# Designing a nanobody against a putative glycoside hydrolase from Brevundimonas

Target sequence: GQESARALTFSQGGGQAMIVAQPVDLTRQSNGEMAIAFRYRVDARAEGPVFLTLGAGSVDISGLIGAAPVGEWRTLKVRLSCLRDRGADIAAVDQPWGLRTNADFAVTVEDIRLASNEGDAVCPTQ

Starting nanobody, numbered sequentially along the chain: QVQLVESGGGLVQVGGSLRLSCVVSGSISNIDSMGWYRQAPGKRREMVADIVSDGRTYYAGSVKGRFTISRDNAKKTSYLQMNNVKPEDTGVYYCRLLTITAYWGQGTQVTVSS

Predicted complex (target, then binder):
């Protein structure tokens, strides 16, 4: 079904927000084809780094966040293999999506899901 | 067990310089960034500077051009070089690791006097 957009505000020097779910084994999905996907709209610029998280795994999405115009919706797909290679326990994922930052930041997110890599999934380095 | 210890705080005259250090002891991996925060009496704790594991830096607008953050990975240390300090820089300075577990130092006092 359709999910509502969720406004996230990080104040007093950042923080983290995450989904918590029952553990799921995503090993097969991470071996090449699947990505975590979501839509986002930056509502206030981050004054520091922003990381997309999957449990203990994290990838730096600061460049993408910084390039997005305030108020404009964008879609991001990040390959699961990227998060696996950067610390996620892919065999037992109980936090399938999160953001972490050290800075004040505001973003609205929606449509968080697993998706196929149709040539549009990335592994950001910054 | 992971500990963060700040040092280098103290009294400094307006326009002067001071260098803060934060040493990380214990075993920790997957540090996304190391940051410095400050808190003045009666005010919220605010981010001052942050350095990402790849060397990129971020600064609060109030300190840009005056403060420089750096890190020494071999010593597991971050530094905050504070130049041309102003009275509004007075406060307790804390270091923080950005990782799955929040780690904070105990704080070091910086007092800017005329």

All structures and binding effects described here are predicted by computation, and none has been measured.

## Candidate 1: D54P/Y59D

What do D54P and Y59D, both in the binder's CDR2, do to the starting design?

Result: The modelled interaction gets stronger. Binder D54 lies near target D60, a pairing of like charges, whereas P54 is neutral and makes no lasting contact. Relief of repulsion is a plausible explanation, although Y59D arrives with it. Neither residue at position 59 engages the target steadily. This candidate becomes the template, the best design so far and the base for further changes.

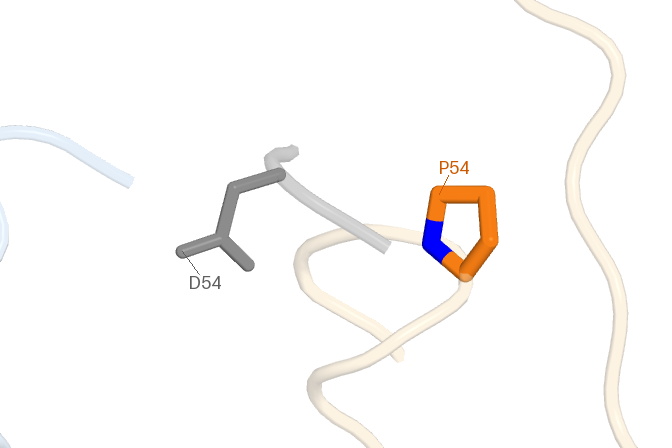
D54P, with the old binder laid onto the new pose, the old side chain gray and the new one orange; target residues, blue in these close-ups, are too distant to appear here. Throughout, dashed lines are the polar contacts of just the one model drawn; the text counts only contacts that most of the models share.

## Candidate 2: D32N/T101R

How does the template respond to D32N in CDR1 and T101R in CDR3?

Result: Computed binding drops sharply, and the binder cannot be placed reliably. In the template, binder D32 rests against target F51, hydrogen-bonds to target S58 and forms a salt bridge with target R100. Asparagine lacks the charge for that bridge. Binder T101 has no stable contact to lose, but arginine there could also contribute. Neither change is kept.

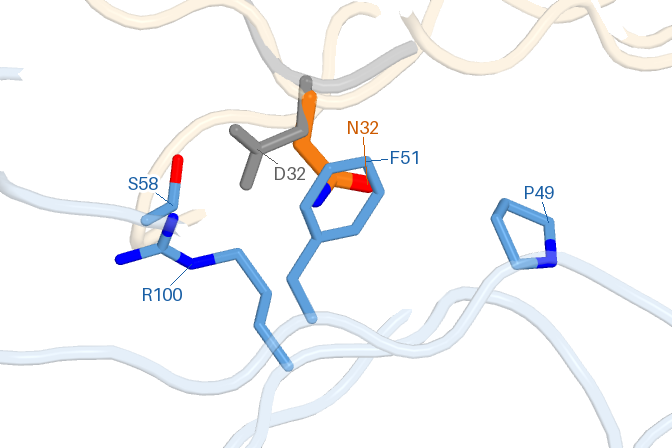
D32N laid onto the template's pose, with target P49, F51, S58 and R100.

## Candidate 3: Y58F/D59Y

What happens when CDR2 takes Y58F and returns to tyrosine at position 59?

Result: The pair is predicted to improve binding. Binder Y58 lies against target G48 and P49, and F58, without the hydroxyl, also reaches target E47. Binder S33 and L98 now meet P49 too, while binder Y37 and I100 lose their packing against target G13 and A56, respectively. Position 59 still makes no steady contact, so a better fit around P49 is the likelier cause. This is the new template.

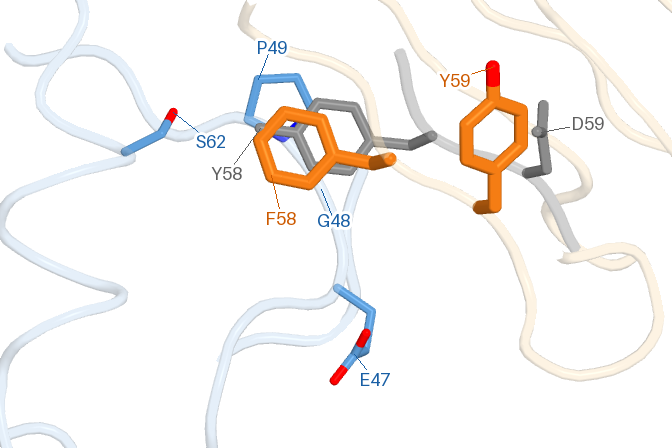
Y58F/D59Y with target E47, G48, P49 and S62.

## Candidate 4: F58Y/I100T

What is the effect of F58Y in CDR2 together with I100T in CDR3?

Result: The modelled interaction gets much weaker. Binder Y58 gains a hydrogen bond to target S62 but leaves E47, and binder S33 and L98 lose touch with target P49. Binder T100 keeps the backbone hydrogen bond to target Q16 and adds contact with A56, while binder Y37 regains contact with target G13. These gains apparently do not compensate, though the loss cannot be assigned to either change alone. The template stays.

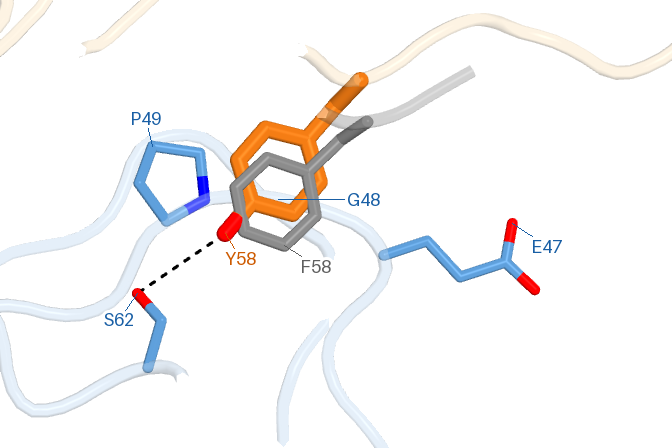
F58Y with target E47, G48, P49 and S62.

## Candidate 5: R56F/I100T

How does R56F in CDR2 fare alongside I100T?

Result: Computed binding goes down, and the binder adopts a different pose. Binder R56 gives up its salt bridge with target D60, and F56 instead sits among the nonpolar target residues A21, V24, V93 and P96. Binder T100 loses the backbone bond to target Q16 and only grazes S116. Losing the charge pair may help release the original pose. The candidate is set aside.

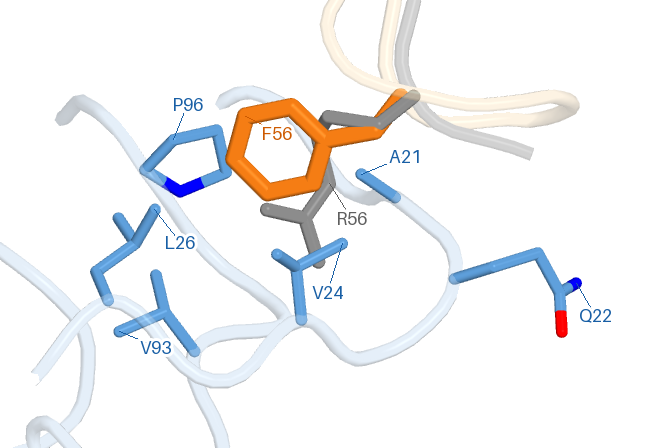
R56F, with the old binder laid onto the new pose, near target A21, V24, V93 and P96.

## Candidate 6: S33L/R56Y

What follows from S33L in CDR1 and R56Y in CDR2?

Result: These changes are predicted to impair binding severely, leaving no dependable pose. The small binder S33 fits against target P49, where leucine may be too bulky. Tyrosine at binder position 56 cannot reproduce the salt bridge with target D60. Either could matter, and both are discarded.

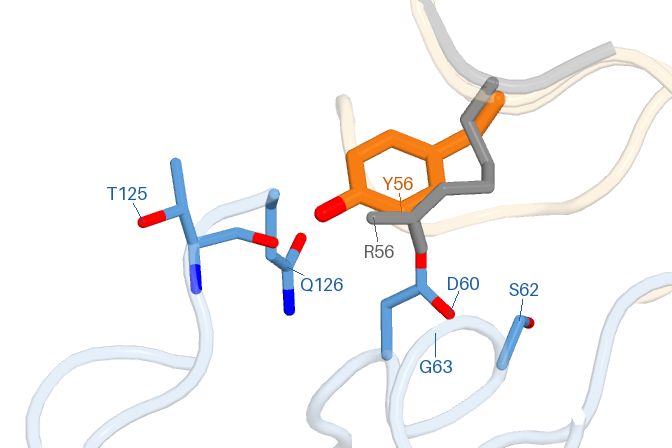
R56Y laid onto the template's pose, with target D60, S62, G63, T125 and Q126.

## Candidate 7: F58I/T99Y

What do F58I in CDR2 and T99Y in CDR3 bring?

Result: Computed binding falls steeply, and the binder's placement becomes uncertain. Binder F58 lays a flat ring along target E47, G48 and P49, a shape that branched isoleucine may not match. Binder T99 only brushes target R100, and a large tyrosine might crowd that spot. The template is unchanged.

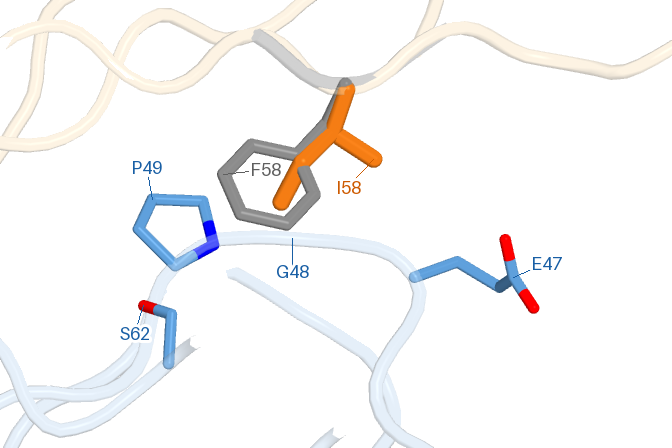
F58I laid onto the template's pose, with target E47, G48, P49 and S62.

## Candidate 8: S33A/L98F

How do S33A in CDR1 and L98F in CDR3 affect the complex?

Result: The modelled interaction weakens greatly, with no trustworthy pose. Binder L98 nestles among target P49, F51, R100, T101 and N102, so a larger, rigid ring may not fit. S33A also removes a hydroxyl beside target P49, and its share of the effect is unknown. Neither is carried forward.

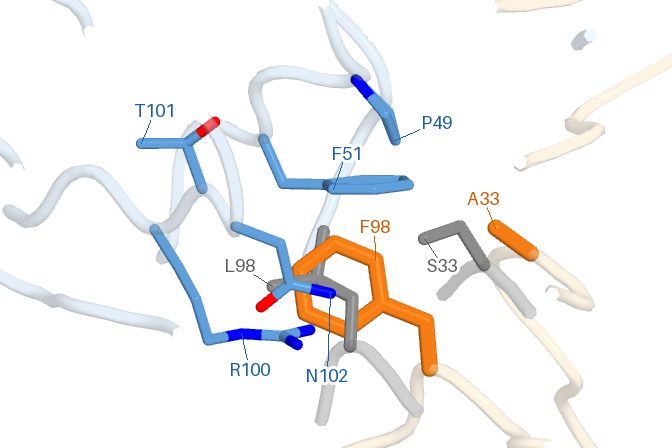
S33A/L98F with target P49, F51, R100, T101 and N102.

## Candidate 9: S33L/F58Y

What happens when S33L is paired with F58Y?

Result: Predicted binding is far poorer, and no clear arrangement emerges. Binder S33 and F58 both touch target P49 in the template. Enlarging both may disturb the fit around this proline, but the two effects cannot be separated. The template stands.

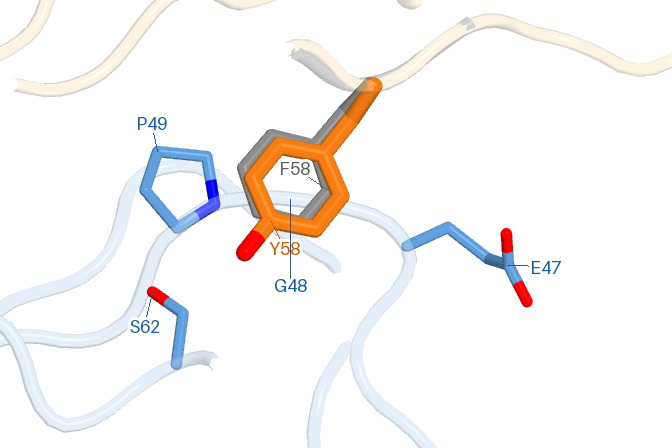
F58Y laid onto the template's pose, with target E47, G48, P49 and S62.

## Candidate 10: D32G/R56L

What is the outcome of D32G in CDR1 with R56L in CDR2?

Result: Computed binding goes down a long way, and the pose is unresolved. Neutral residues replace binder D32, which pairs with target R100, and binder R56, which pairs with target D60. Glycine also has no side chain to offer target F51 or S58. Losing these complementary charges is a likely cause, and the changes are dropped.

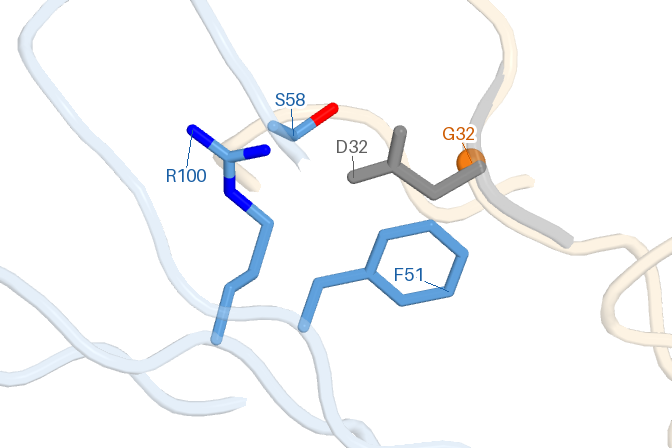
D32G laid onto the template's pose, with target F51, S58 and R100.

## Candidate 11: D32P/F58Y

How does the binder fare with D32P and F58Y?

Result: The combination is predicted to impair binding heavily and gives no reliable complex. Proline cannot replace binder D32's polar bonds to target S58 and R100, and it may bend CDR1. The hydroxyl added at binder position 58, beside target G48 and P49, could also play a part. The template remains.

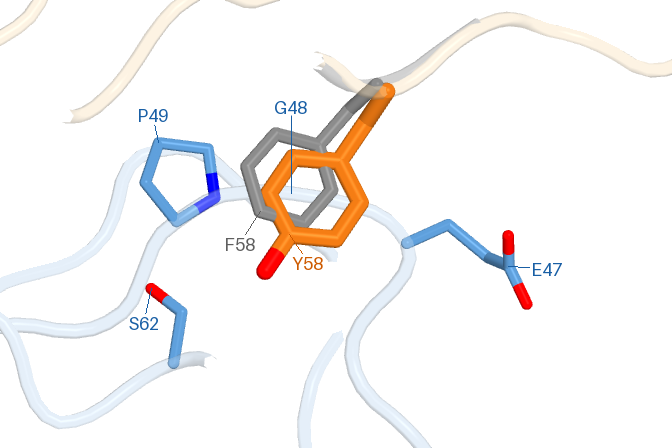
F58Y laid onto the template's pose, with target E47, G48, P49 and S62.

## Candidate 12: D32L/S33N

What do the neighbouring CDR1 changes D32L and S33N do?

Result: The modelled interaction becomes far weaker, with the binder's position in doubt. Leucine at binder position 32 might still lean on target F51, but it cannot pair with R100. Binder N33 puts a larger polar group beside target P49. Both changes are left behind. Every replacement of D32 so far removes its charge and fares badly, though always with a second change.

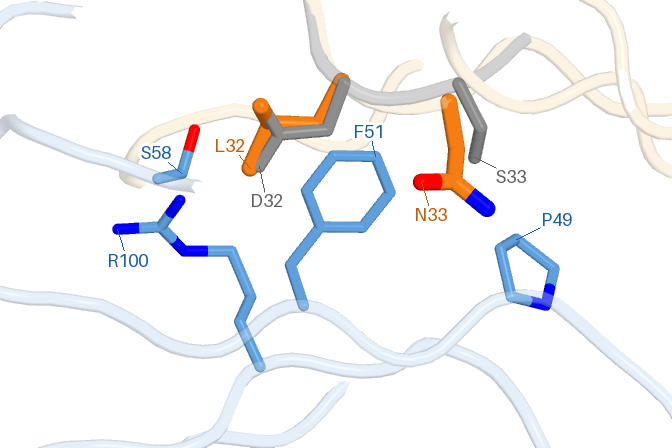
D32L/S33N laid onto the template's pose, with target P49, F51, S58 and R100.

## Candidate 13: D50Y/V52Y

What happens with tyrosines at CDR2 positions 50 and 52?

Result: Computed binding plunges, and no pose is well supported. Binder D50 sits against target P49, and binder V52 against both P49 and F51. Aromatic rings in place of these compact side chains probably overfill the space. The template is retained.

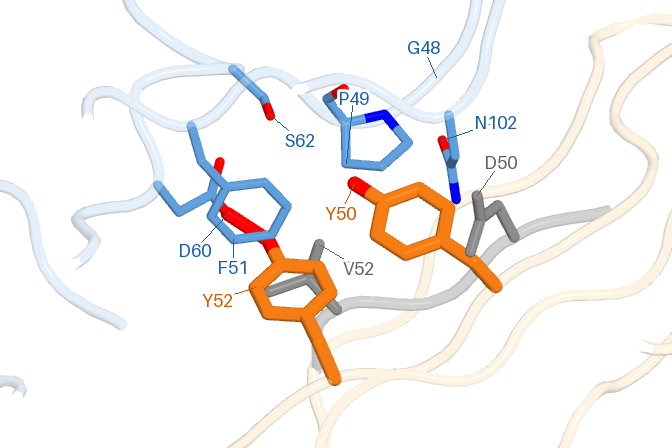
D50Y/V52Y with target G48, P49, F51, D60, S62 and N102.

## Candidate 14: V52A/F58G

How do the smaller CDR2 residues of V52A and F58G perform?

Result: A large loss of binding is predicted, without a settled pose. Alanine shortens binder V52's reach toward target P49 and F51, and glycine removes the ring that covers target E47, G48 and P49. Together they probably leave too little nonpolar contact. Neither is adopted.

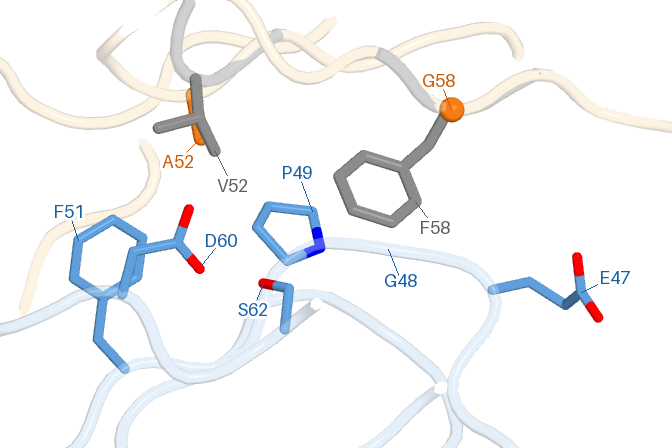
V52A/F58G laid onto the template's pose, with target E47, G48, P49 and F51.

## Candidate 15: S53N/I100M

What comes of S53N in CDR2 and I100M in CDR3?

Result: Computed binding goes up. Binder N53, like the serine it replaces, only skims target Q126. Binder M100 keeps the backbone hydrogen bond to target Q16 and adds packing against A56, perhaps because methionine is long and flexible. Binder R56 also gains contact with target S62, and binder R96 hydrogen-bonds to the backbone of target N102. Neither change is tested alone, and both pass into the new template.

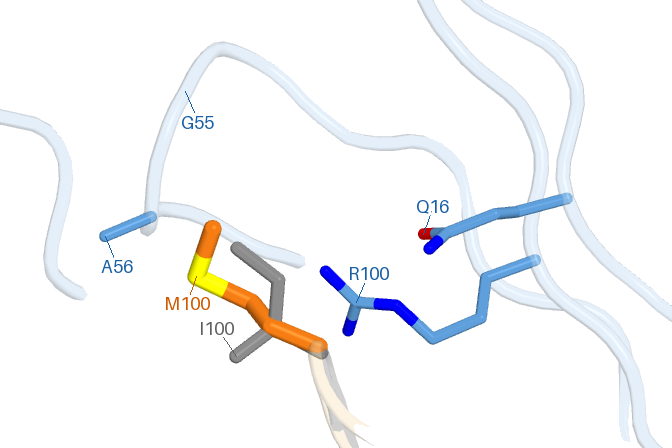
I100M with target Q16, G55, A56 and R100.

## Candidate 16: F58Y/M100T

How does this template respond to F58Y and M100T?

Result: The modelled interaction gets markedly weaker. Binder Y58 adds contact with target E47 and a hydrogen bond to S62, while binder Y37 and R56 gain packing against target G13 and D60, respectively. However, binder T100 loses the backbone bond to target Q16, binder S33 leaves target P49, and binder R96 loses its packing and backbone bond with target N102. These losses seem to outweigh the gains. T100 still touches target A56, so that contact alone does not ensure a good result. The template is kept.

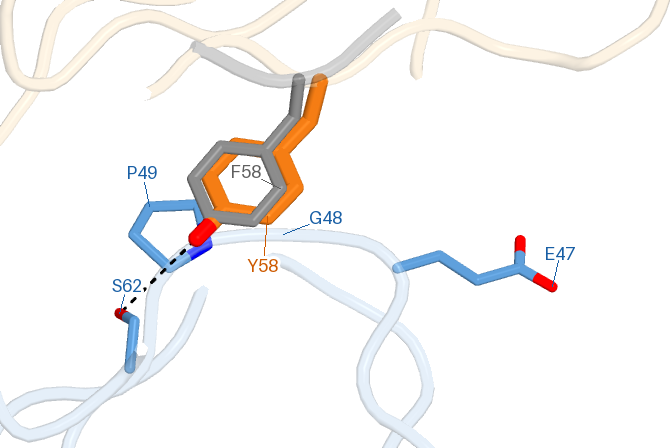
F58Y with target E47, G48, P49 and S62.

## Candidate 17: F58L/L97N

What is the effect of F58L in CDR2 with L97N in CDR3?

Result: The pair is predicted to impair binding strongly, and the pose becomes unreliable. Leucine lacks the flat face that binder F58 presents to target G48 and P49. Binder L97 bonds to target N102 through its backbone, which asparagine could also do, so that contact does not explain the loss. An effect on the loop's shape is possible. Both changes are discarded.

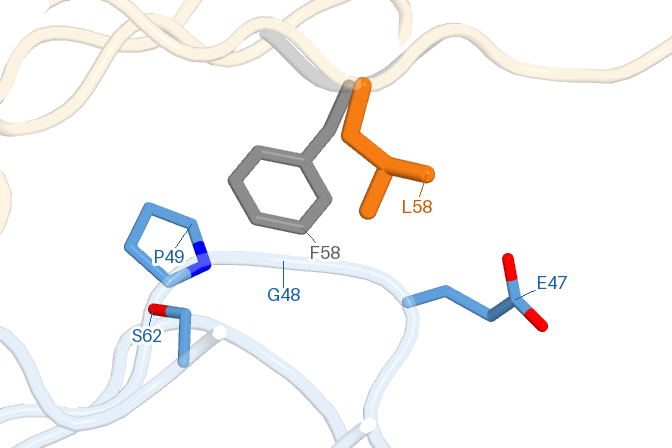
F58L laid onto the template's pose, with target E47, G48, P49 and S62.

## The final design

Candidate 15 is the best overall. It carries S53N, D54P, Y58F and I100M, its interface is modelled with confidence, and its predicted binding is far stronger than that of the starting design.

Final sequence: QVQLVESGGGLVQVGGSLRLSCVVSGSISNIDSMGWYRQAPGKRREMVADIVNPGRTFYAGSVKGRFTISRDNAKKTSYLQMNNVKPEDTGVYYCRLLTMTAYWGQGTQVTVSS

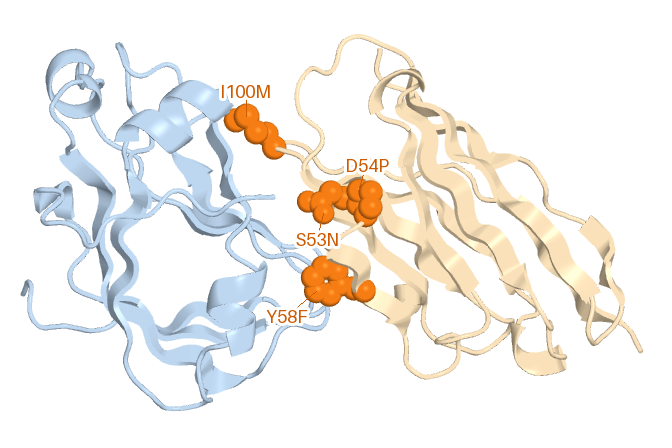
The whole final complex, with the target pale blue, the binder pale orange and the side chains that differ from the start shown as orange spheres.

## What this target wants from a binder

The predictions favor a close fit around target P49 and F51, with compact binder residues S33, D50 and V52, phenylalanine at 58, and leucine at 98, which contacts target F51 and R100 through N102. They also favor complementary charges: binder D32 for target R100, and binder R56 for target D60.

Along CDR3, the preferred design uses the backbones of binder L97, T99 and M100 to hydrogen-bond to target N102, R100 and Q16, respectively, while the nonpolar M100 side chain meets target A56. Binder R96 bonds to target G13 and N102, and framework Y37 to the backbone of N102.

The predictions argue against a negative charge at binder position 54, neutral residues at 32 or 56, added bulk at 33, 50, 52 or 98, shrinking 52, replacing F58, and threonine at 100. An extra hydrogen bond, such as binder Y58 makes to target S62, is no guarantee of better predicted binding. Because every candidate carries paired changes, these preferences for single positions remain inferences.